Mutations in an antibody Fv modelled against a putative pterin-4-alpha-carbinolamine dehydratase

An arginine on one strand of the target met the starting antibody in two ways, pairing with an aspartate and packing against a phenylalanine. The target was a putative pterin-4-alpha-carbinolamine dehydratase from Flavobacteriia. All interfaces were generated computationally, and effects on binding were predicted from them rather than measured.

Target sequence: MEKLTEVQIAEKLKALPHWTFADGYLVSTFQFNDFKECFSAMSRIAFECESHGHHPDWSNRYNRLLIKLITHDAKGVTQKDFDLAGSIEECMISKG

Starting Fv: VH: QVQLVQSGAEVKKPGSSVKVSCKASGYTEDDIDTHWVRQAPGQGLEWMGVILTDFGFTDYNQRFKGRVTITADESTSTAYMELSSLRSEDTAVYYCARYDDDLGVIAYWGQGTLVTVSS VL: DIVMTQTPLSLSVTPGQPASISCRSSRSLTSSFFKYRLHWYLQKPGQSPQLLIYKAKNRNIGVPDRFSGSGSGTDFTLKISRVEAEDVGVYYCSQLLSITTTFGQGTKLEIK

Predicted structure:
């Protein structure tokens, strides 16, 4: 999987309004009503990560979740990161 | 409730650096997002960057091309913004602003720090 | 970058009359989880910005009920049902969809 250029990343980010490119990562934060909602979302995201064979660097504090995506083998952001980001967005949409 | 108190006005020469402090008082948490926003005379608000203290993460407006550094000292509830290689167009009022977790929005603003860059 | 566009940039209003300010974003600020990540601030003359309306529709503590917000997606509106002298200043919309924020150009409200 080839590393995307910053121009390619900027174009692809048009479809992902909750994501930005920072420090070589695709980055997003999410805020939930409480810890159990946050953890429930993380659990659903974990199933998507296993399905993709691709996993985030992420951190959780109470109701907040920071997600950072990168492809270590490519030393940058690739289409794998965008595919997973899209699936994460789908998890968030269905929670309404 | 939460008050943000910034360091005093500064007069700087082009090419130098400035470091503005922002101390939070009242109710404070380790989990503090501090934003920095500037306003040139007669102009609108311009976002400079943010520090997510609990995550150890920073992000910056690309317009500053690596001239801005935002740090925090959790033990003193103080955030810092340093702007280097100052230019005359950097003359502005610099605000710190704090995210309120309950509201999910930037809700608290410091009093502002005037930085004047003159030759 | 999410661009925020305000119209008008200046308003002159007779006391007691209504005022309306529009804000358009270059991306949707609404989803099933992140409703209305659009906020309004008022900067009175010589003061720091203060939060007026958060999440498009919610008044901050102490904000009179003559202020109301509406909209969704990319189009948002701030309304003042009856303008008072204390309402003078510059109104900014902003987005905070993730960890970055951007502001509209500002709308200066004056009393005629």
């Amino acid at each position: 999987m080839e590393k995307l250029t910053e121009v390619q990343i900027a174009e692809k980010l048009k479809a992902l309004p909750h994501w930005t490119f920072a420090d070589g990562y695709l980055v997003s934060t999410f805020q939930f009503n409480d810890f159990k909602e946050c953890f429930s979302a993380m659990s659903r995201i974990a199933f998507e990560c296993e399905s993709h064979g691709h996993h985030p660097d992420w951190s959780n504090r109470y109701n907040r979740l920071l997600i950072k995506l990168i492809t270590h083998d490519a030393k940058g952001v690739t289409q794998k990161d965008f595919d997973l980001a899209g699936s994460i967005e789908e998890c968030m949409i269905s929670k309404g | 409730q939460v008050q943000l108190v910034q360091s005093g006005a500064e007069v700087k020469k082009p090419g130098s650096s400035v470091k503005v402090s922002c101390k939070a008082s009242g109710y404070t948490e380790d989990d503090i997002d501090t934003h920095w926003v500037r306003q040139a005379p007669g102009q609108g608000l311009e976002w400079m960057g943010v520090i997510l203290t609990d995550f150890g993460f920073t992000d910056y407006n690309q317009r500053f091309k690596g001239r801005v550094t935002i740090t925090a000292d959790e033990s003193t509830s103080t955030a810092y913004m340093e702007l280097s290689s100052l230019r005359s167009e950097d003359t502005a009022v610099y605000y710190c602003a704090r995210y309120d977790d309950d509201l999910g929005v930037i809700a608290y603003w410091g009093q502002g720090t005037l930085v004047t860059v003159s030759s | 970058d999410i661009v925020m566009t305000q119209t008008p940039l200046s308003l002159s209003v007779t006391p007691g009359q209504p005022a309306s300010i529009s804000c358009r974003s270059s991306r949707s600020l609404t989803s099933s989880f992140f409703k209305y990540r659009l906020h309004w601030y008022l900067q009175k003359p010589g003061q720091s910005p203060q939060l007026l309306i958060y999440k498009a529709k919610n008044r901050n503590i102490g904000v009179p009920d003559r202020f109301s917000g509406s909209g969704s997606g990319t189009d948002f509106t701030l309304k003042i049902s009856r303008v008072e002298a204390e309402d003078v200043g510059v109104y900014y919309c902003s987005q905070l969809l993730s960890i970055t924020t951007t502001f509209g150009q500002g709308t200066k409200l004056e009393i005629k």

Residues are numbered sequentially along each chain, not by an antibody convention. The prefixes H: and L: mark the binder's heavy and light chains, and target residues carry no prefix. Each mutant was made from, and compared with, the best design at that point, called the parent.

The H:F55I and L:R27V double mutant was predicted to be less able to bind the target. In CDR-H2, H:Phe55 had lain against Ser59, Arg61, Arg64 and Leu66, whereas isoleucine reached only Leu66. In CDR-L1, L:Arg27 had hydrogen-bonded to the Leu13 backbone, whereas valine merely grazed Pro17. Losing either the broad ring or the long hydrogen-bond donor could have been responsible, and neither mutation was kept.

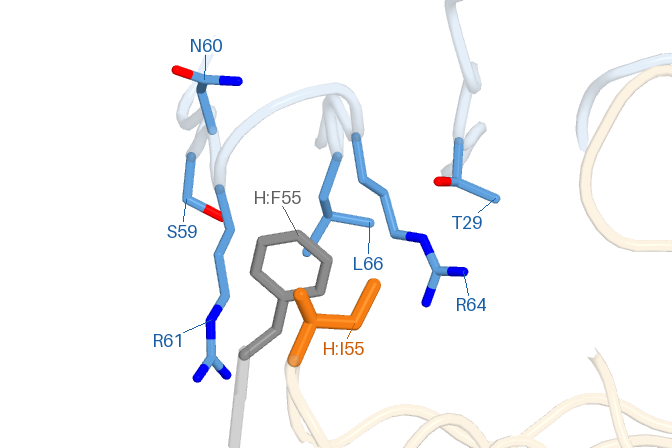
H:F55I beside target Ser59, Arg61, Arg64 and Leu66, with the old side chain in gray, the new one in orange and target residues in blue. Throughout, dashed lines are the polar contacts of just the one model drawn; the text counts only contacts that most of the models share.

With L:F34G, predicted binding deteriorated relative to the parent. L:Phe34 of CDR-L1 had rested against His18 in a target loop, but the mutant could not be placed reliably, so its contacts were uncertain. Glycine removed the ring and may also have loosened CDR-L1. The parent was retained.

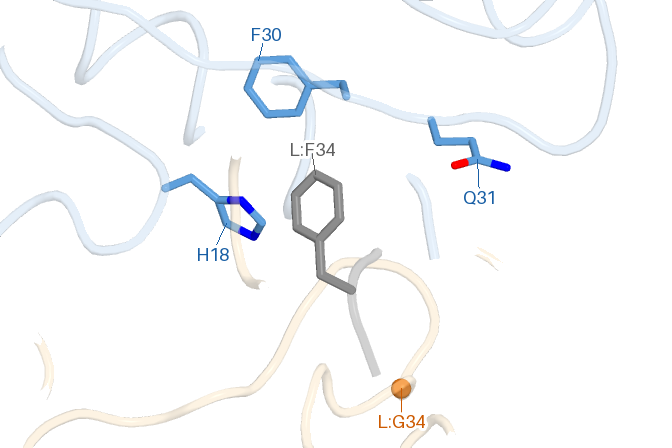
L:F34G laid onto the parent's pose, near target His18, Phe30 and Gln31.

The L:S98Q mutant looked, as modelled, like a worse binder than the parent and was set aside. The CDR-L3 serine had lightly touched His18, Val27, Ser28 and Thr29, while glutamine packed against His18 and hydrogen-bonded to the Pro17 backbone. These firmer contacts did not explain the decline, although a small residue may have fitted more easily beside the strand.

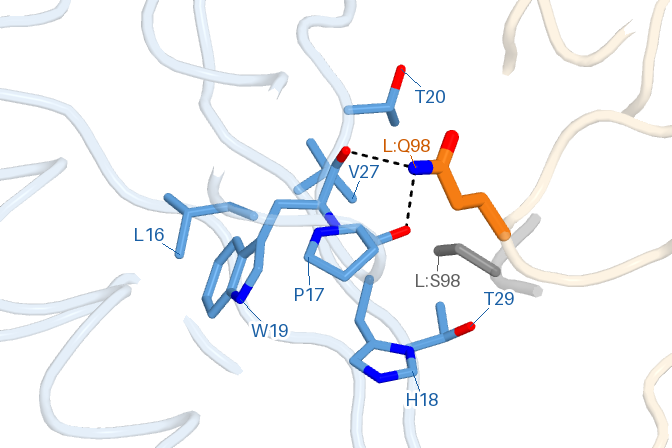
L:S98Q among target Pro17, His18, Val27 and Thr29.

H:G104E was predicted to leave the Fv far better able to bind. The CDR-H3 glycine had made no stable contact, whereas glutamate packed against Gln31. The pose also shifted: H:Asp59 met Ala22, L:Arg27 hydrogen-bonded to the Lys14 backbone, and L:Ser98 hydrogen-bonded to Thr29. No salt bridge to the glutamate appeared, so the gain plausibly came from added packing and the reseating of both chains. This mutant became the parent.

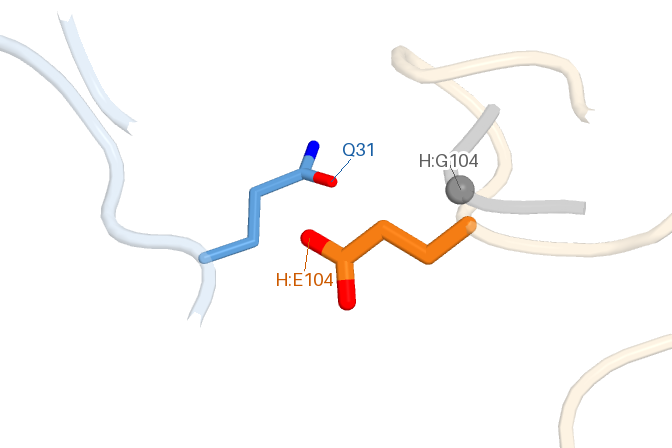
H:G104E beside target Gln31.

With L:T30P, computed binding held steady. Neither threonine nor proline at this CDR-L1 position made lasting contact with the target, which probably explained why the more constrained backbone was tolerated. The mutation was not carried forward.

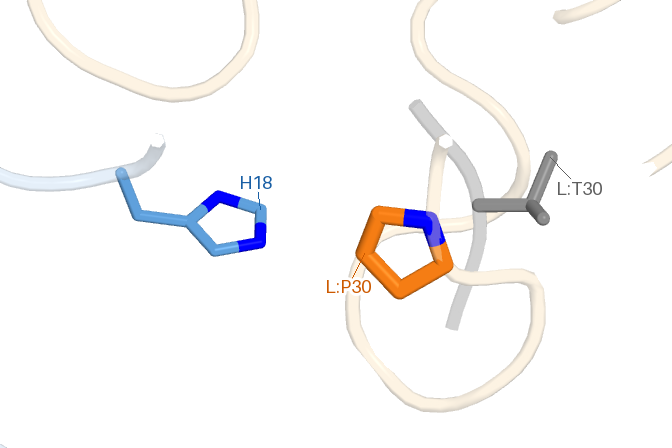
L:T30P shown with target His18.

The H:D54N mutant looked neither better nor worse in predicted binding, and the parent stood. In CDR-H2, H:Asp54 had formed a backbone hydrogen bond with Arg61 and a salt bridge with Arg64. Asparagine kept only the former, and the contacts of H:Asp59 with Ala22 and L:Ser98 with Ser28 also lapsed. The negative charge here therefore seemed dispensable.

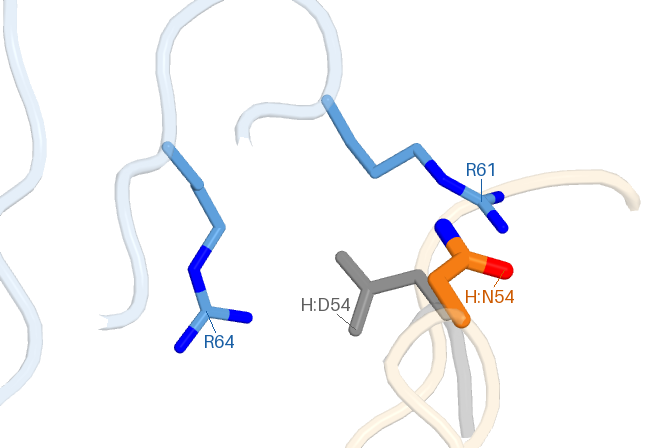
H:D54N beside target Arg61 and Arg64.

Together, L:S32V and L:F34G were predicted to make the Fv better able to bind. L:Ser32 had only brushed Ile93, but valine packed among His18, Phe30 and the helix residues Glu89 and Met92. Glycine gave up the contacts of L:Phe34 with His18 and Phe30, and L:Ser98 lost a hydrogen bond to Thr29. The nonpolar valine apparently took over the surface vacated by the ring, which could explain why L:F34G had fared differently alone. L:S32V was never tested separately, so the gain belonged to the pair, and both mutations entered the parent.

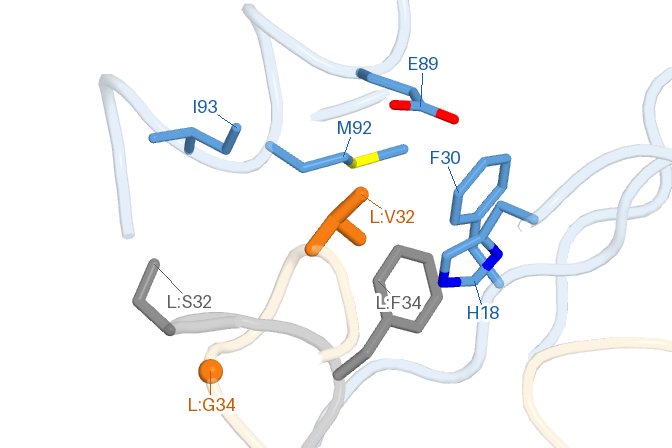
L:S32V and L:F34G near target His18, Phe30, Glu89 and Met92, with the earlier binder laid onto the mutant's pose.

With L:F33P, modelled binding weakened. L:Phe33 of CDR-L1 had nestled against Phe30, Phe32 and Met92, a hydrophobic group well suited to an aromatic ring, whereas proline met only Ile93. Elsewhere, H:Phe55 lost Asn60, H:Phe57 exchanged Leu66 and Lys68 for Ala22, and L:Ile2 reached Pro17. Proline probably could not fill the ring's place and may have bent the loop. The phenylalanine stayed.

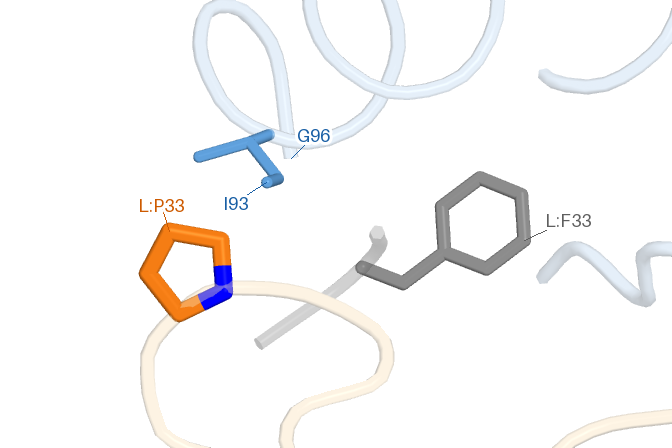
L:F33P near target Ile93 and Gly96, with the parent laid onto the mutant's pose.

The H:D101N mutant appeared, by prediction, to bind about as well as the parent and was not adopted. At this CDR-H3 position, aspartate and asparagine both hydrogen-bonded to Gln31, through backbone and side chain alike. A neutral glutamine can partner either residue, so the charge was presumably unnecessary.

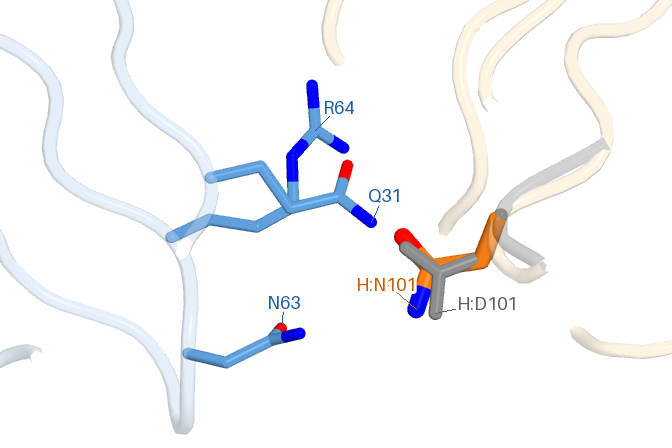
H:D101N beside target Gln31, Asn63 and Arg64.

The combination of L:S31E and L:F33P was expected to leave the Fv less able to bind. In CDR-L1, L:Ser31 had skimmed His18, and glutamate made only glancing contact with Gln31, Met92 and Ile93. Proline lay against Gly96 instead of the hydrophobic group held by L:Phe33. L:Val32 also lost Phe30 and Glu89, and L:Arg27 its packing against Lys14, although H:Phe57 gained Ala22. Given its effect alone, proline was the likelier cause, and neither mutation was kept.

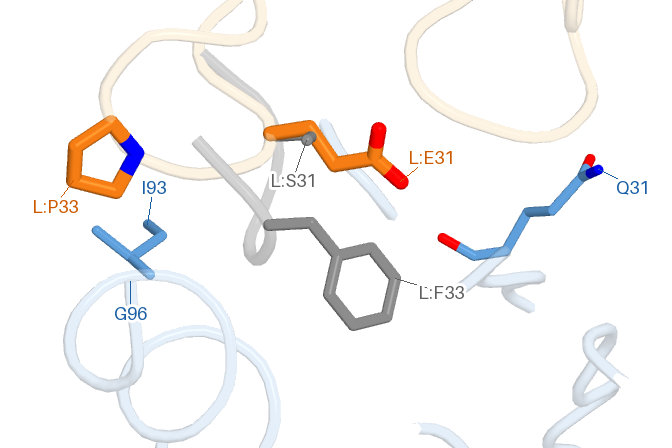
L:S31E and L:F33P near target Gln31, Ile93 and Gly96, with the parent laid onto the mutant's pose.

With H:D101N and L:S31E, predicted binding stayed level with the parent. Asparagine retained only the backbone hydrogen bond with Gln31, while glutamate packed against His18, which serine had scarcely reached. Among other shifts, L:Ser98 gained a hydrogen bond to Thr29 and L:Val32 lost Phe30 and Glu89. Gains and losses may have cancelled. The pair was not retained, but its tolerance further implicated proline in the preceding result.

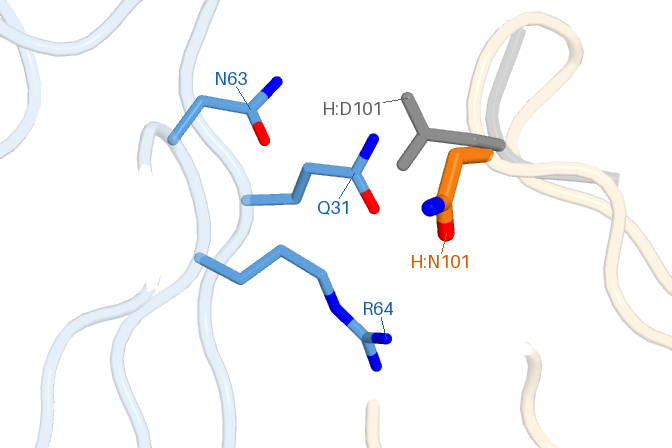
H:D101N in the double mutant, with target Gln31, Asn63 and Arg64.

The H:D59Y mutant was modelled as neither a stronger nor a weaker binder. The CDR-H2 aspartate had just reached Thr20 and Ala22, and the larger tyrosine packed against both. Covering these small strand residues apparently offered little, and the parent was unchanged.

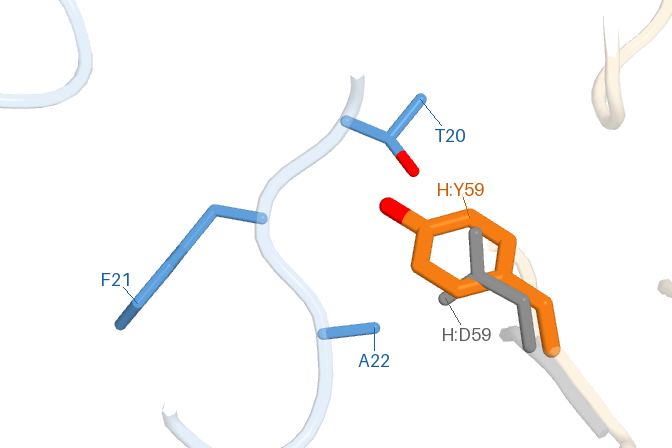
H:D59Y beside target Thr20, Phe21 and Ala22.

H:D33Y was predicted to reduce the Fv's ability to bind. H:Asp33 of CDR-H1 had formed a salt bridge with Arg64, whereas the bulky, neutral tyrosine only grazed Arg64 and Thr29. L:Ser98 also lost its hydrogen bond to the Thr29 backbone. H:Asp101 now paired with Arg64 and H:Asp54 packed against Arg61, yet these did not compensate, suggesting that the placement of the acid mattered. The aspartate was kept.

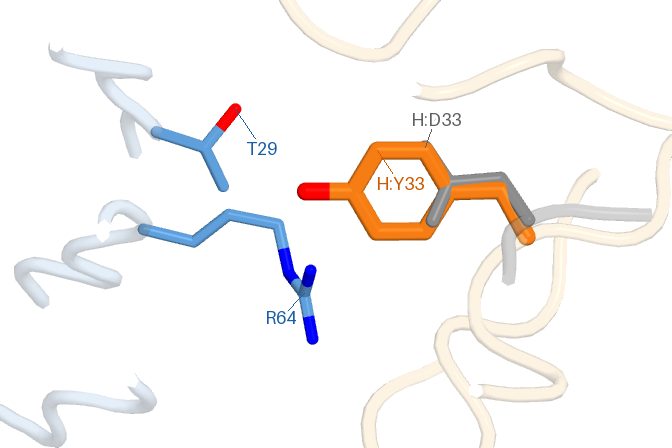
H:D33Y beside target Thr29 and Arg64.

With H:L52V, computed binding fell below that of the parent. The CDR-H2 leucine had lightly touched Thr29, Arg64 and Leu66, and the shorter valine brushed only Arg64. H:Phe57 traded Leu66 and Lys68 for Ala22, and L:Ser98 lost its bond to the Thr29 backbone, although H:Asp54 gained packing and a salt bridge with Arg61. Leucine, which was retained, may have mattered chiefly by positioning its neighbours.

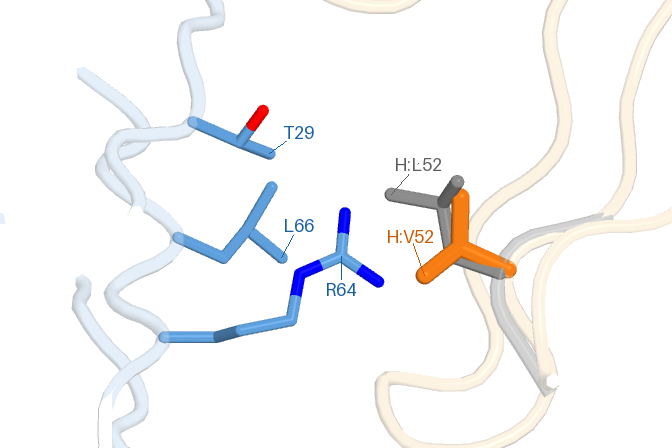
H:L52V among target Thr29, Arg64 and Leu66.

The L:R27Y mutant looked comparable to the parent in predicted binding and was not taken up. L:Arg27 of CDR-L1 had packed against Lys14 and Pro17 and hydrogen-bonded to the Lys14 backbone, whereas tyrosine kept only Pro17. New contacts, including a hydrogen bond from H:Asp59 to Thr20, may have offset this and the packing lost by H:Phe57 and L:Val32.

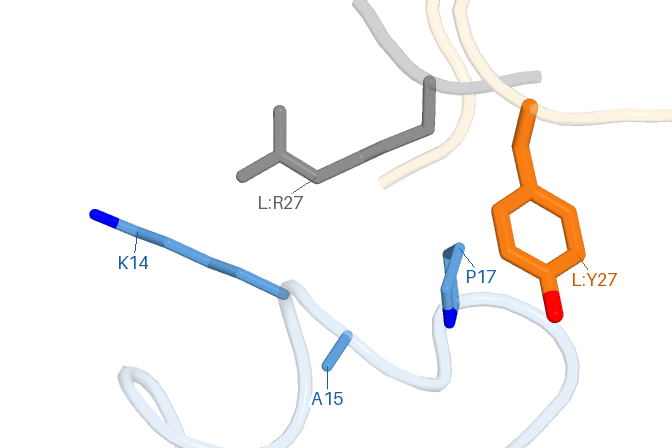
L:R27Y beside target Lys14, Ala15 and Pro17.

The best design overall carried H:G104E, L:S32V and L:F34G. It was predicted to bind far better than the starting Fv, and its interface was modelled with confidence.

Final Fv: VH: QVQLVQSGAEVKKPGSSVKVSCKASGYTEDDIDTHWVRQAPGQGLEWMGVILTDFGFTDYNQRFKGRVTITADESTSTAYMELSSLRSEDTAVYYCARYDDDLEVIAYWGQGTLVTVSS VL: DIVMTQTPLSLSVTPGQPASISCRSSRSLTSVFGKYRLHWYLQKPGQSPQLLIYKAKNRNIGVPDRFSGSGSGTDFTLKISRVEAEDVGVYYCSQLLSITTTFGQGTKLEIK

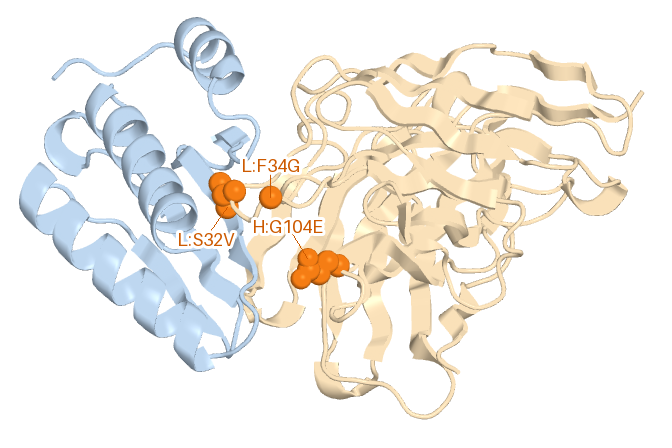
The whole final complex, with the target in pale blue, the binder in pale orange and side chains that differ from the start as orange spheres.

On the target's strands, the predictions favoured an acid at H:33 facing Arg64, leucine over valine at H:52, and glutamate over glycine at H:104 against Gln31, which also hydrogen-bonded to H:Tyr99 and H:Asp101. The rings of H:Phe55 and H:Phe57 covered the area around Leu66, though neither was tested alone. On the patch around Phe30 and Met92, they favoured an aromatic ring at L:33 and a compact nonpolar residue at L:32 paired with glycine at L:34. Nearby, a small polar residue suited L:98, flanked by the packing of L:Leu97 and L:Ile99.

Charge at H:54, H:101 and L:27 appeared optional, and extra bulk at H:59 brought no predicted benefit. The predictions argued against proline at L:33, tyrosine at H:33, glutamine at L:98, the pairing of H:F55I with L:R27V, and removing the L:34 ring with nothing to take its place.